The site on this DUF4326 domain-containing protein from Actinomycetes posed an awkward chemical problem. It consisted mostly of loops, with arginines interspersed among tryptophans, a methionine and exposed backbone. A binder had to accommodate concentrated positive charge while covering nonpolar surface and compensating polar groups for the water they lost.

The target sequence: MNEPAPPERPTTVVNLKGHRDDPDYDDVVYVGRPMHRGGWHLEGSPLANPFRPGPDGSREEIVEKYRDWLLARPELLELLPGLRGRRLGCWCLPLPCHAQVIAELADAGPPTGTEPGPE

The starting design, a 64-residue minibinder: NPRNERFLKTEEGRRYFEIFLEDVEVFDLLAARELGLSEKEIDSLFRFFEDKAIELGVQWYGPF

Structure prediction before any mutation:
């Protein structure tokens, strides 16, 4: 009997606020811009959001701009398989956040030749 | 820190707290460039504002 593969673990987003010194968060992958103040020691990510609320639109508009930007950058898309199943660290939840786009695209899986026939 | 408490009570201190809440990167830049704070003073004020935001239950945003 052919058993299906186990379900993939979802890639998730966690908010780092309040967890500066929490060892349970040591394996979180930070996806923001550099944060070196107040005891934080987080190097910036190449996946950081280049868009800012206000100058670049509303938070919802920025997240969609980020999606288009990331999809246009194959060198960044190559990073996503390594993120699959991990917790991604950001600062914005529950508000819309670029980390949610990263998690969504990581869970969409790699391109394969196994897609069903026509849509 | 009594200096940070006194600063927060001023109109300028409250403006900088609002800046911190909206965009900590702008806060960082302006604290260095406009207030002339040293790195150590910025770290102290940042930590104070972060703690104050938690105490007051108000939202703040880290770097995007």
């Amino acid at each position: 009997m052919n058993e299906p593969a186990p379900p993939e673990r979802p890639t998730t987003v966690v908010n780092l606020k309040g967890h500066r010194d929490d060892p349970d968060y040591d394996d979180v992958v930070y996806v923001g811009r550099p944060m070196h103040r107040g005891g934080w020691h987080l190097e910036g990510s190449p996946l950081a959001n280049p868009f800012r609320p206000g100058p670049d639109g509303s938070r919802e508009e920025i997240v969609e701009k980020y999606r288009d930007w990331l999809l246009a950058r194959p060198e960044l898309l190559e990073l996503l398989p390594g993120l699959r199943g991990r917790r991604l660290g950001c600062w914005c939840l529950p508000l819309p956040c670029h980390a949610q786009v990263i998690a969504e695209l990581a869970d969409a899986g790699p391109p394969t030749g196994t897609e069903p026939g026509p849509e | 820190n009594p200096r940070n408490e006194r600063f927060l009570k001023t109109e300028e201190g409250r403006r900088y707290f609002e800046i911190f809440l909206e965009d900590v990167e702008v806060f960082d830049l302006l604290a260095a460039r406009e207030l002339g704070l040293s790195e150590k003073e910025i770290d102290s004020l940042f930590r104070f504002f972060e703690d104050k935001a938690i105490e007051l239950g108000v939202q703040w945003y880290g770097p995007f």

All structures and effects on binding here were computed, so they are plausible estimates rather than measurements. Each trial was built on and compared with the best design so far, called the reference.

## Trial 1: E25->Q + E39->D

In the starting binder, E25 on helix 3 formed salt bridges with target R33 and R52, while E39 on helix 4 held target R37 through a salt bridge and a backbone hydrogen bond. The E25->Q + E39->D variant was a drop, predicted to bind far worse. It could not be placed reliably on the target. Neutralizing one acid or shortening the other could have been responsible, and this trial did not separate them.

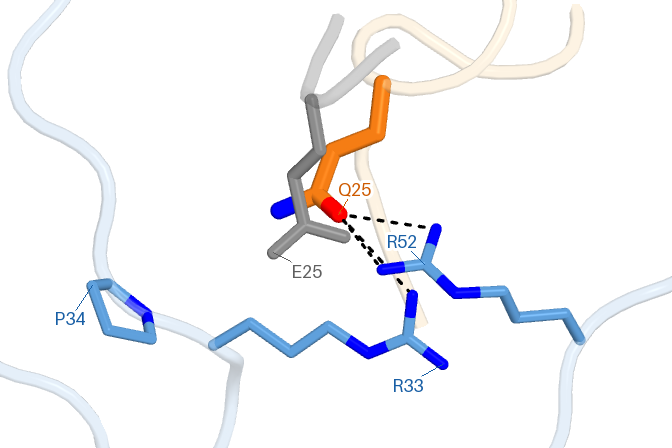
E25->Q beside target R33, P34 and R52, with the old side chain in gray, the new one in orange and target residues in blue. In every panel, a dashed line is a polar contact in that particular model; the description keeps to bonds found in a majority of the models.

## Trial 2: F64->I

The binder's last residue, F64, lay against target R52, P53 and C92 and shared a backbone hydrogen bond with R33. F64->I was expected to strengthen the complex, and it entered the reference. Isoleucine touched target N49 and C92, with its backbone bonded to N49 and H98. Removing the ring probably let the chain end settle among these polar partners.

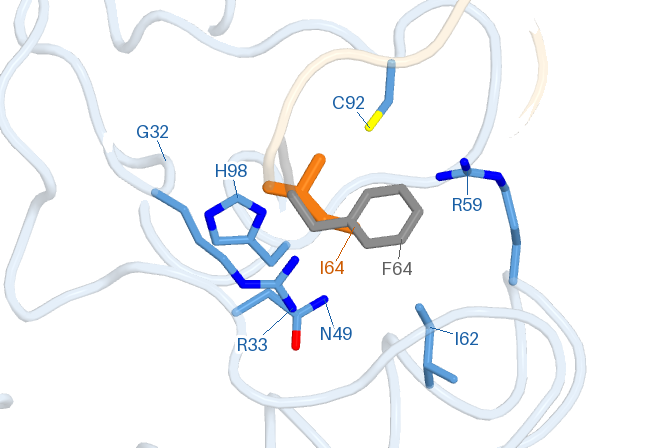
F64->I among target residues including R33, N49, C92 and H98.

## Trial 3: P63->G

Next door in the binder's tail, P63 rested against target R33, M35 and W91, with backbone hydrogen bonds to Y30, R33 and W91. As I read the prediction, P63->G was a large loss for binding. No dependable complex emerged. Glycine removed the ring and freed the backbone, presumably costing both packing and a preformed shape.

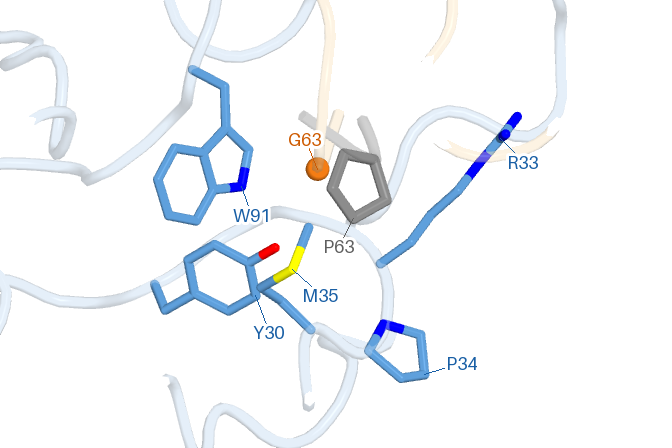
P63->G with target Y30, R33, P34, M35 and W91.

## Trial 4: E25->Q

This time E25->Q came alone, replacing the binder acid that bridged target R33 and R52. The variant was dropped, with far worse predicted binding. Its position on the target was uncertain. Glutamine has nearly the shape of glutamate, so charge was the likely requirement. This change could have sufficed to explain trial 1, leaving the effect of E39->D unknown.

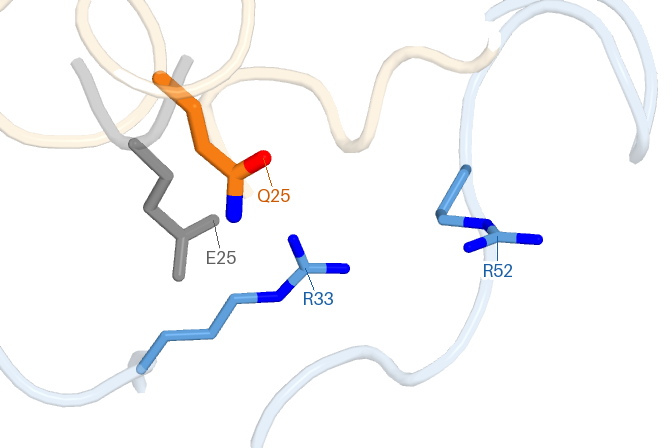
E25->Q alongside target R33 and R52.

## Trial 5: Y61->N

Y61, in the binder's tail, leaned on target R59 and L95. Y61->N was expected to strengthen the complex greatly and was carried forward. Asparagine gave up that packing and hydrogen-bonded to target R59. I suspect a compact amide, whose oxygen can accept a hydrogen bond from arginine, suited this spot better than a bulky ring.

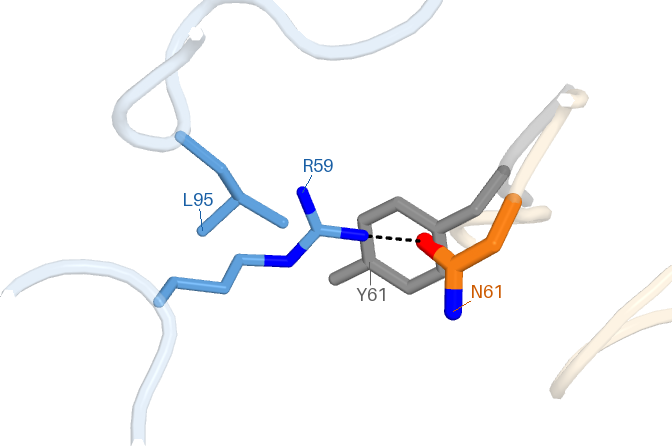
Y61->N near target R59 and L95.

## Trial 6: P63->Y

P63->Y put an aromatic side chain where the binder's proline met target R33, M35 and W91. To my eye, the computed result was a heavy loss for binding. There was no trustworthy arrangement to inspect. Tyrosine offered ample surface, but probably lacked the compact shape and backbone restraint of proline.

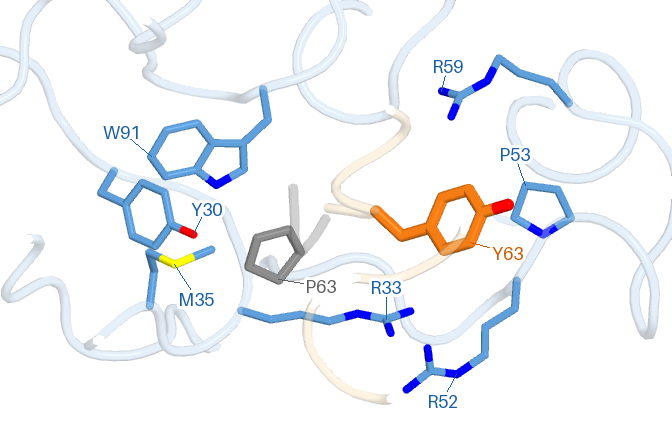
P63->Y with target residues including Y30, R33, M35 and W91.

## Trial 7: P63->M

P63->M placed a flexible, nonpolar side chain at the same binder position, where proline also made backbone bonds to target Y30, R33 and W91. This variant was a drop, modelled as binding far worse. It too lacked a convincing placement. Taken with glycine and tyrosine, it suggested that hydrophobicity could not substitute for proline's geometry.

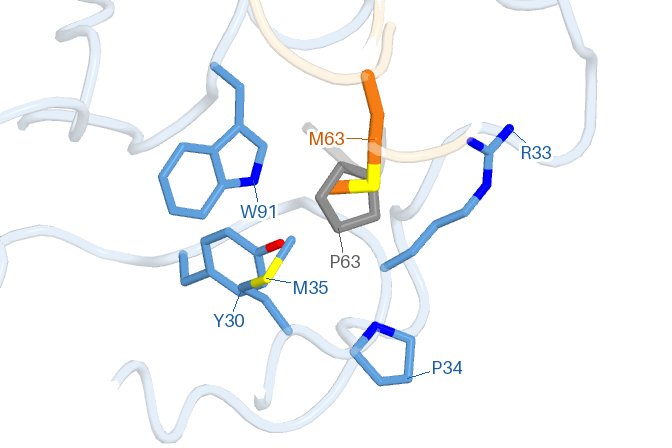
P63->M beside target Y30, R33, P34, M35 and W91.

## Trial 8: I64->P

Binder I64 touched target N49 and C92 and bonded through its backbone to N49 and H98. I64->P was expected to weaken the complex severely. The new proline found no lasting partner and the binder shifted, separating its W60 from target W91 and breaking the bond from its N61 to target R59. Proline lacks a backbone NH and restricts the chain, either of which could have unseated the tail.

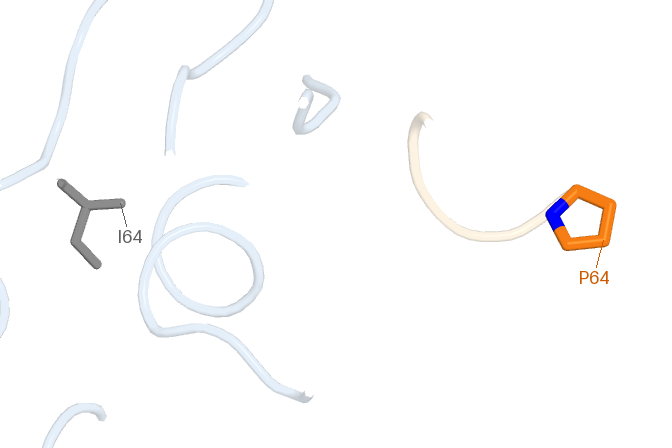
I64->P, with the old binder superimposed on the new pose and no target residue near enough to draw.

## Trial 9: R47->D

R47 on binder helix 4 lay against target G38 and R20, close to the latter's positive charge. R47->D reversed the binder's charge there. The way I saw it, this was a major predicted loss for binding. No reliable complex remained to explain why. Aspartate may have been too short to preserve the packing, or unwelcome among the acids already on that helix.

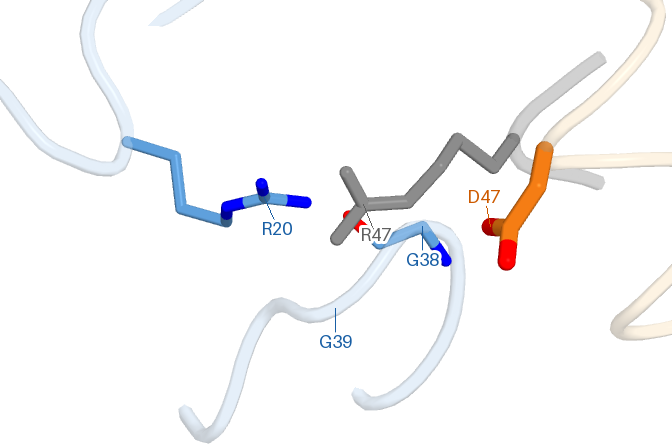
R47->D with target R20, G38 and G39.

## Trial 10: A32->K + I64->Q

A32 on binder helix 3 had no regular target partner, while I64 engaged target N49, C92 and H98. The A32->K + I64->Q variant was a keeper, predicted to bind better, and became the reference. Glutamine retained those partners, adding a side-chain hydrogen bond to target N49 and a backbone bond to R33. The lysine sat near the like charge of target R37. The contacts made glutamine the likelier contributor, but neither change was tested alone.

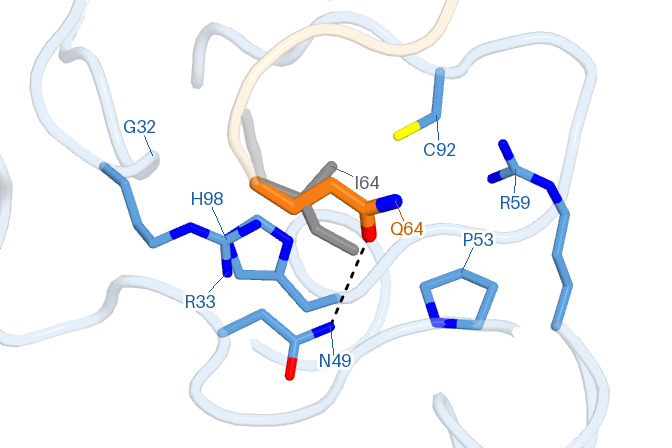
I64->Q among target residues including R33, N49, C92 and H98.

## Trial 11: E50->R

E50 on binder helix 4 formed a salt bridge with target R20 and both touched and hydrogen-bonded to W40. E50->R was expected to weaken the complex sharply. Arginine held nothing consistently, and the binder moved, its D23 and E25 losing their salt bridges to target R52. Repulsion from target R20 plausibly disturbed the wider interface.

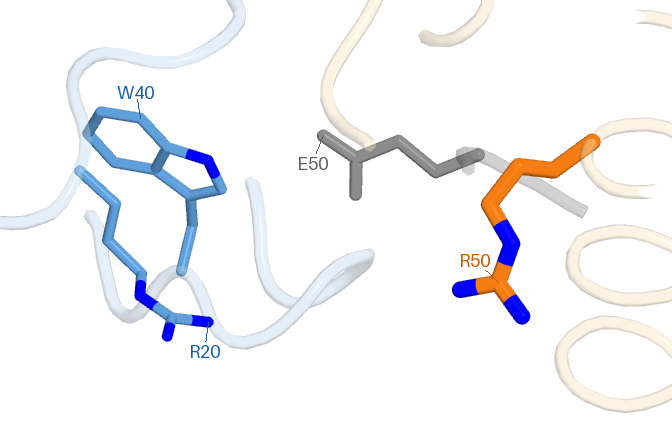
E50->R beside target R20 and W40.

## Trial 12: I54->D

Farther along helix 4, binder I54 only grazed target G18. I read I54->D as a non-event for predicted binding, and the reference stood. Aspartate made no persistent contact, although binder W60 now touched target M35. The position seemed too peripheral for an added acid to matter.

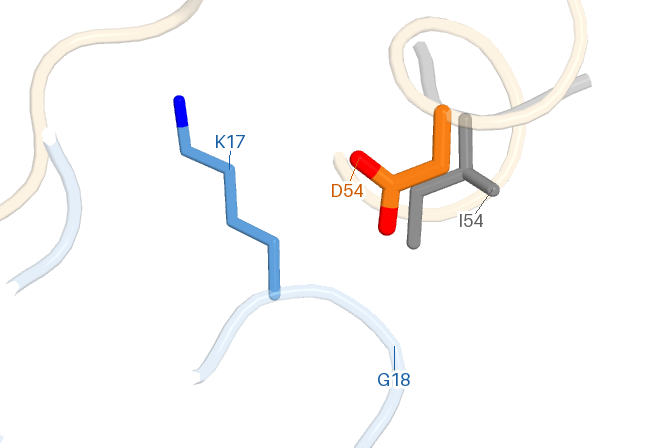
I54->D near target K17 and G18.

## Trial 13: D43->E + P63->E

Binder D43 on helix 4 was paired with target R37, and the tail's P63 nestled against target R33, M35 and W91. The D43->E + P63->E variant was dropped, its computed binding far worse. It had no credible placement. Given the other proline replacements, P63->E was my suspect, though the longer acid at position 43 could not be cleared.

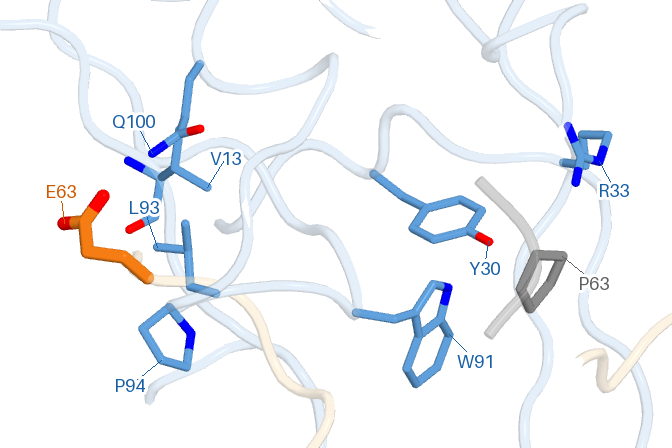
P63->E, with the variant overlaid on the earlier design's pose, near target residues including Y30, R33 and W91.

## Trial 14: Q64->N

Binder Q64 hydrogen-bonded to target R33, N49 and H98 and touched C92. Q64->N, which shortened the amide side chain, was expected to leave the complex about unchanged, so glutamine stayed. Asparagine kept the backbone bonds to target N49 and H98 and found the backbone of W91. That new bond may have offset those it gave up.

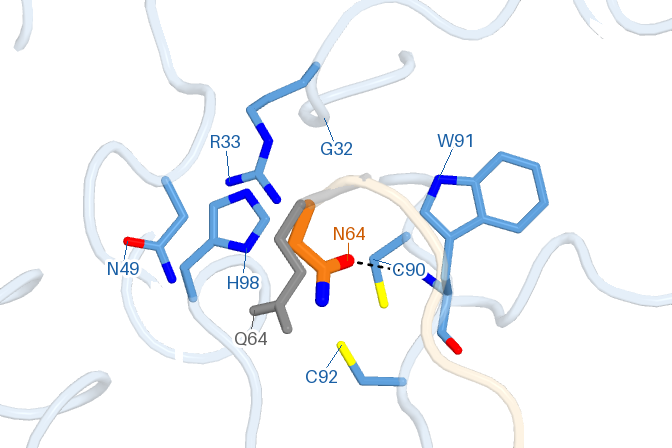
Q64->N among target residues including N49, W91, C92 and H98.

## Trial 15: D28->F

D28 on binder helix 3 formed a salt bridge with target R37. As I saw the prediction, D28->F was a large loss for binding. The binder could no longer be positioned with confidence. Although aromatic rings can stack on arginine, this spot apparently needed the charge or the small size of aspartate.

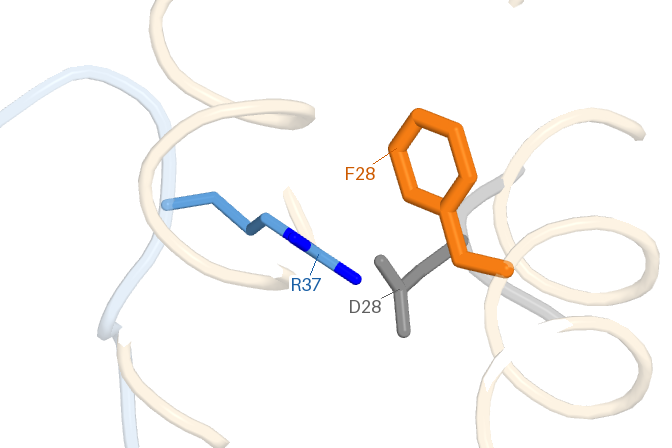
D28->F beside target R37, with the variant overlaid on the earlier design's pose.

## Trial 16: R47->H

R47->H replaced the binder arginine that lay against target R20 and G38. The variant showed no real gain or loss in predicted binding and was not adopted. Histidine preserved the packing and hydrogen-bonded to target R20 and the backbone of G38. Set beside the aspartate result, this suggested that filling the space mattered more than carrying a positive charge.

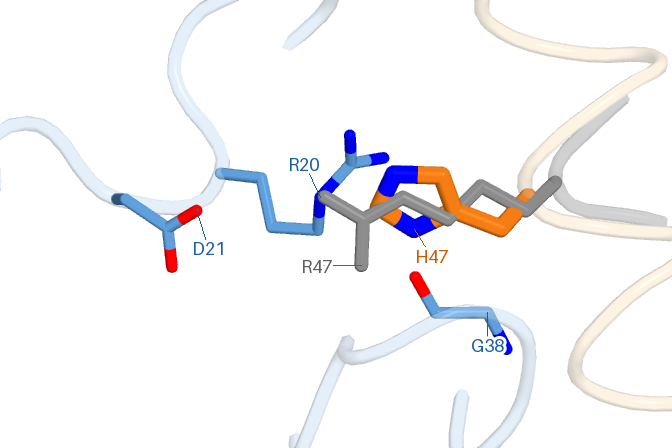
R47->H with target R20, D21 and G38.

## Trial 17: D51->E + W60->E

Binder D51 on helix 4 paired with target R20, while the tail's W60 covered target K17 and W91 and made a backbone bond to K17. D51->E + W60->E was expected to weaken the complex greatly. E51 had no stable partner, E60 merely brushed target L93, and the binder shifted so that its F20 and L21 met target K17. Losing the broad indole surface seemed the likelier cause, but the changes were not separated.

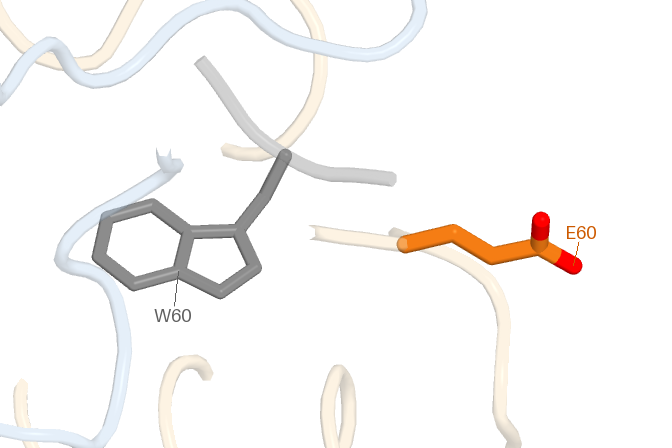
W60->E, with the old binder superimposed on the new pose and no target residue within drawing range.

## Trial 18: R3->F + E11->P

Neither R3 on binder helix 1 nor E11 on helix 2 had a lasting contact with the target. To my mind, R3->F + E11->P was a non-event for modelled binding, and the reference was retained. The new residues also stayed off the interface, which probably explained why such drastic substitutions were tolerated.

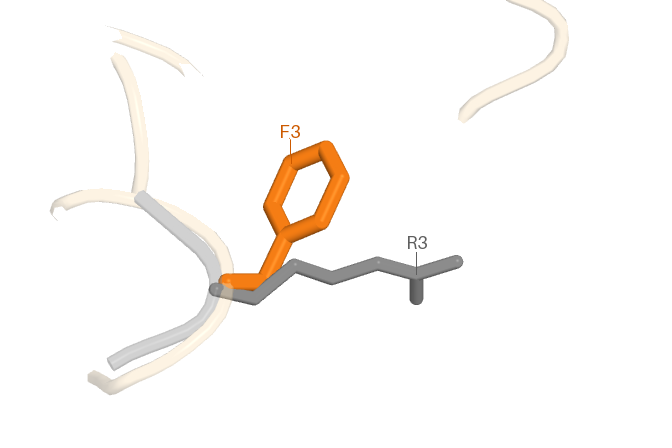
R3->F, with no target residue close enough to show.

## Trial 19: Q64->Y

Q64->Y put a ring at the binder's terminus, where glutamine touched target C92 and bonded to R33, N49 and H98. The variant was a drop, predicted to bind worse. Tyrosine lay against target N49, P53, R59 and C92 and hydrogen-bonded to R59, but lost the bonds to N49 and H98. As with the original phenylalanine, aromatic bulk seemed to keep the backbone from those partners.

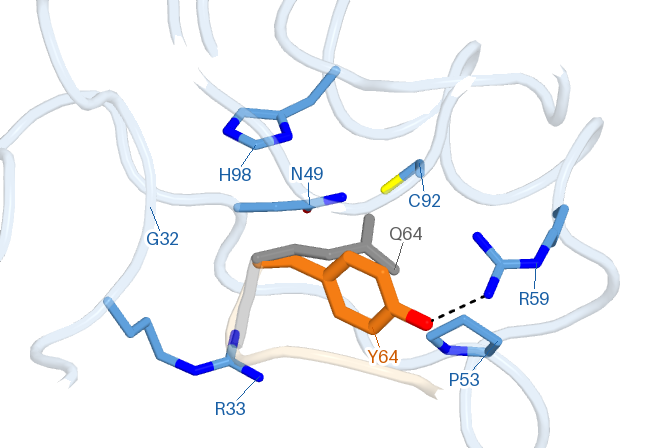
Q64->Y among target residues including N49, P53, R59, C92 and H98.

## What the predictions favored

The best design carried A32->K + Y61->N + F64->Q, the last by way of isoleucine. It was predicted to bind far better than the start, with a confidently modelled interface.

Its sequence: NPRNERFLKTEEGRRYFEIFLEDVEVFDLLAKRELGLSEKEIDSLFRFFEDKAIELGVQWNGPQ

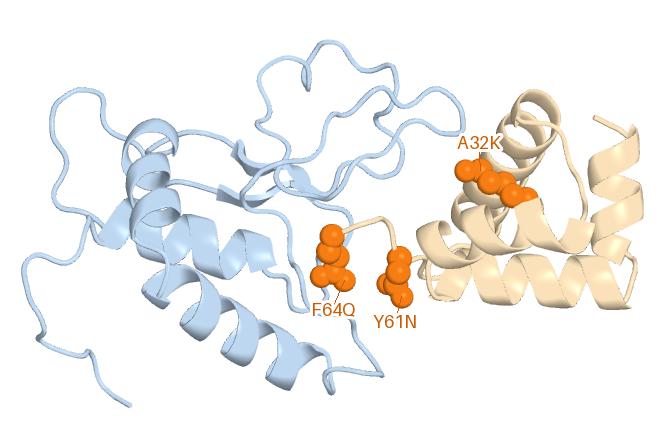
The whole final complex, with the target in pale blue, the binder in pale orange and side chains that differ from the start as orange spheres.

On the binder's helices, the predictions favored acids facing the target's arginines: E25 toward target R33 and R52, D28 toward target R37, and E50 toward target R20 and W40. Binder D23, E39, D43 and D51 also formed salt bridges, though none was tested alone. Charge matching had limits, since an acid brought nothing at binder position 54 and was strongly disfavored at 47, where arginine or histidine supplied packing.

In the binder's tail, they favored a small amide at 61 for target R59, proline at 63 against target R33, M35 and W91, and glutamine or asparagine at 64, with the backbone reaching target N49 and H98. A large aromatic at 60 probably belonged there too. The changes to avoid, by these predictions, were neutralizing or reversing the acids at binder positions 25, 28 and 50, replacing P63, and ending the chain with proline or a bulky aromatic ring.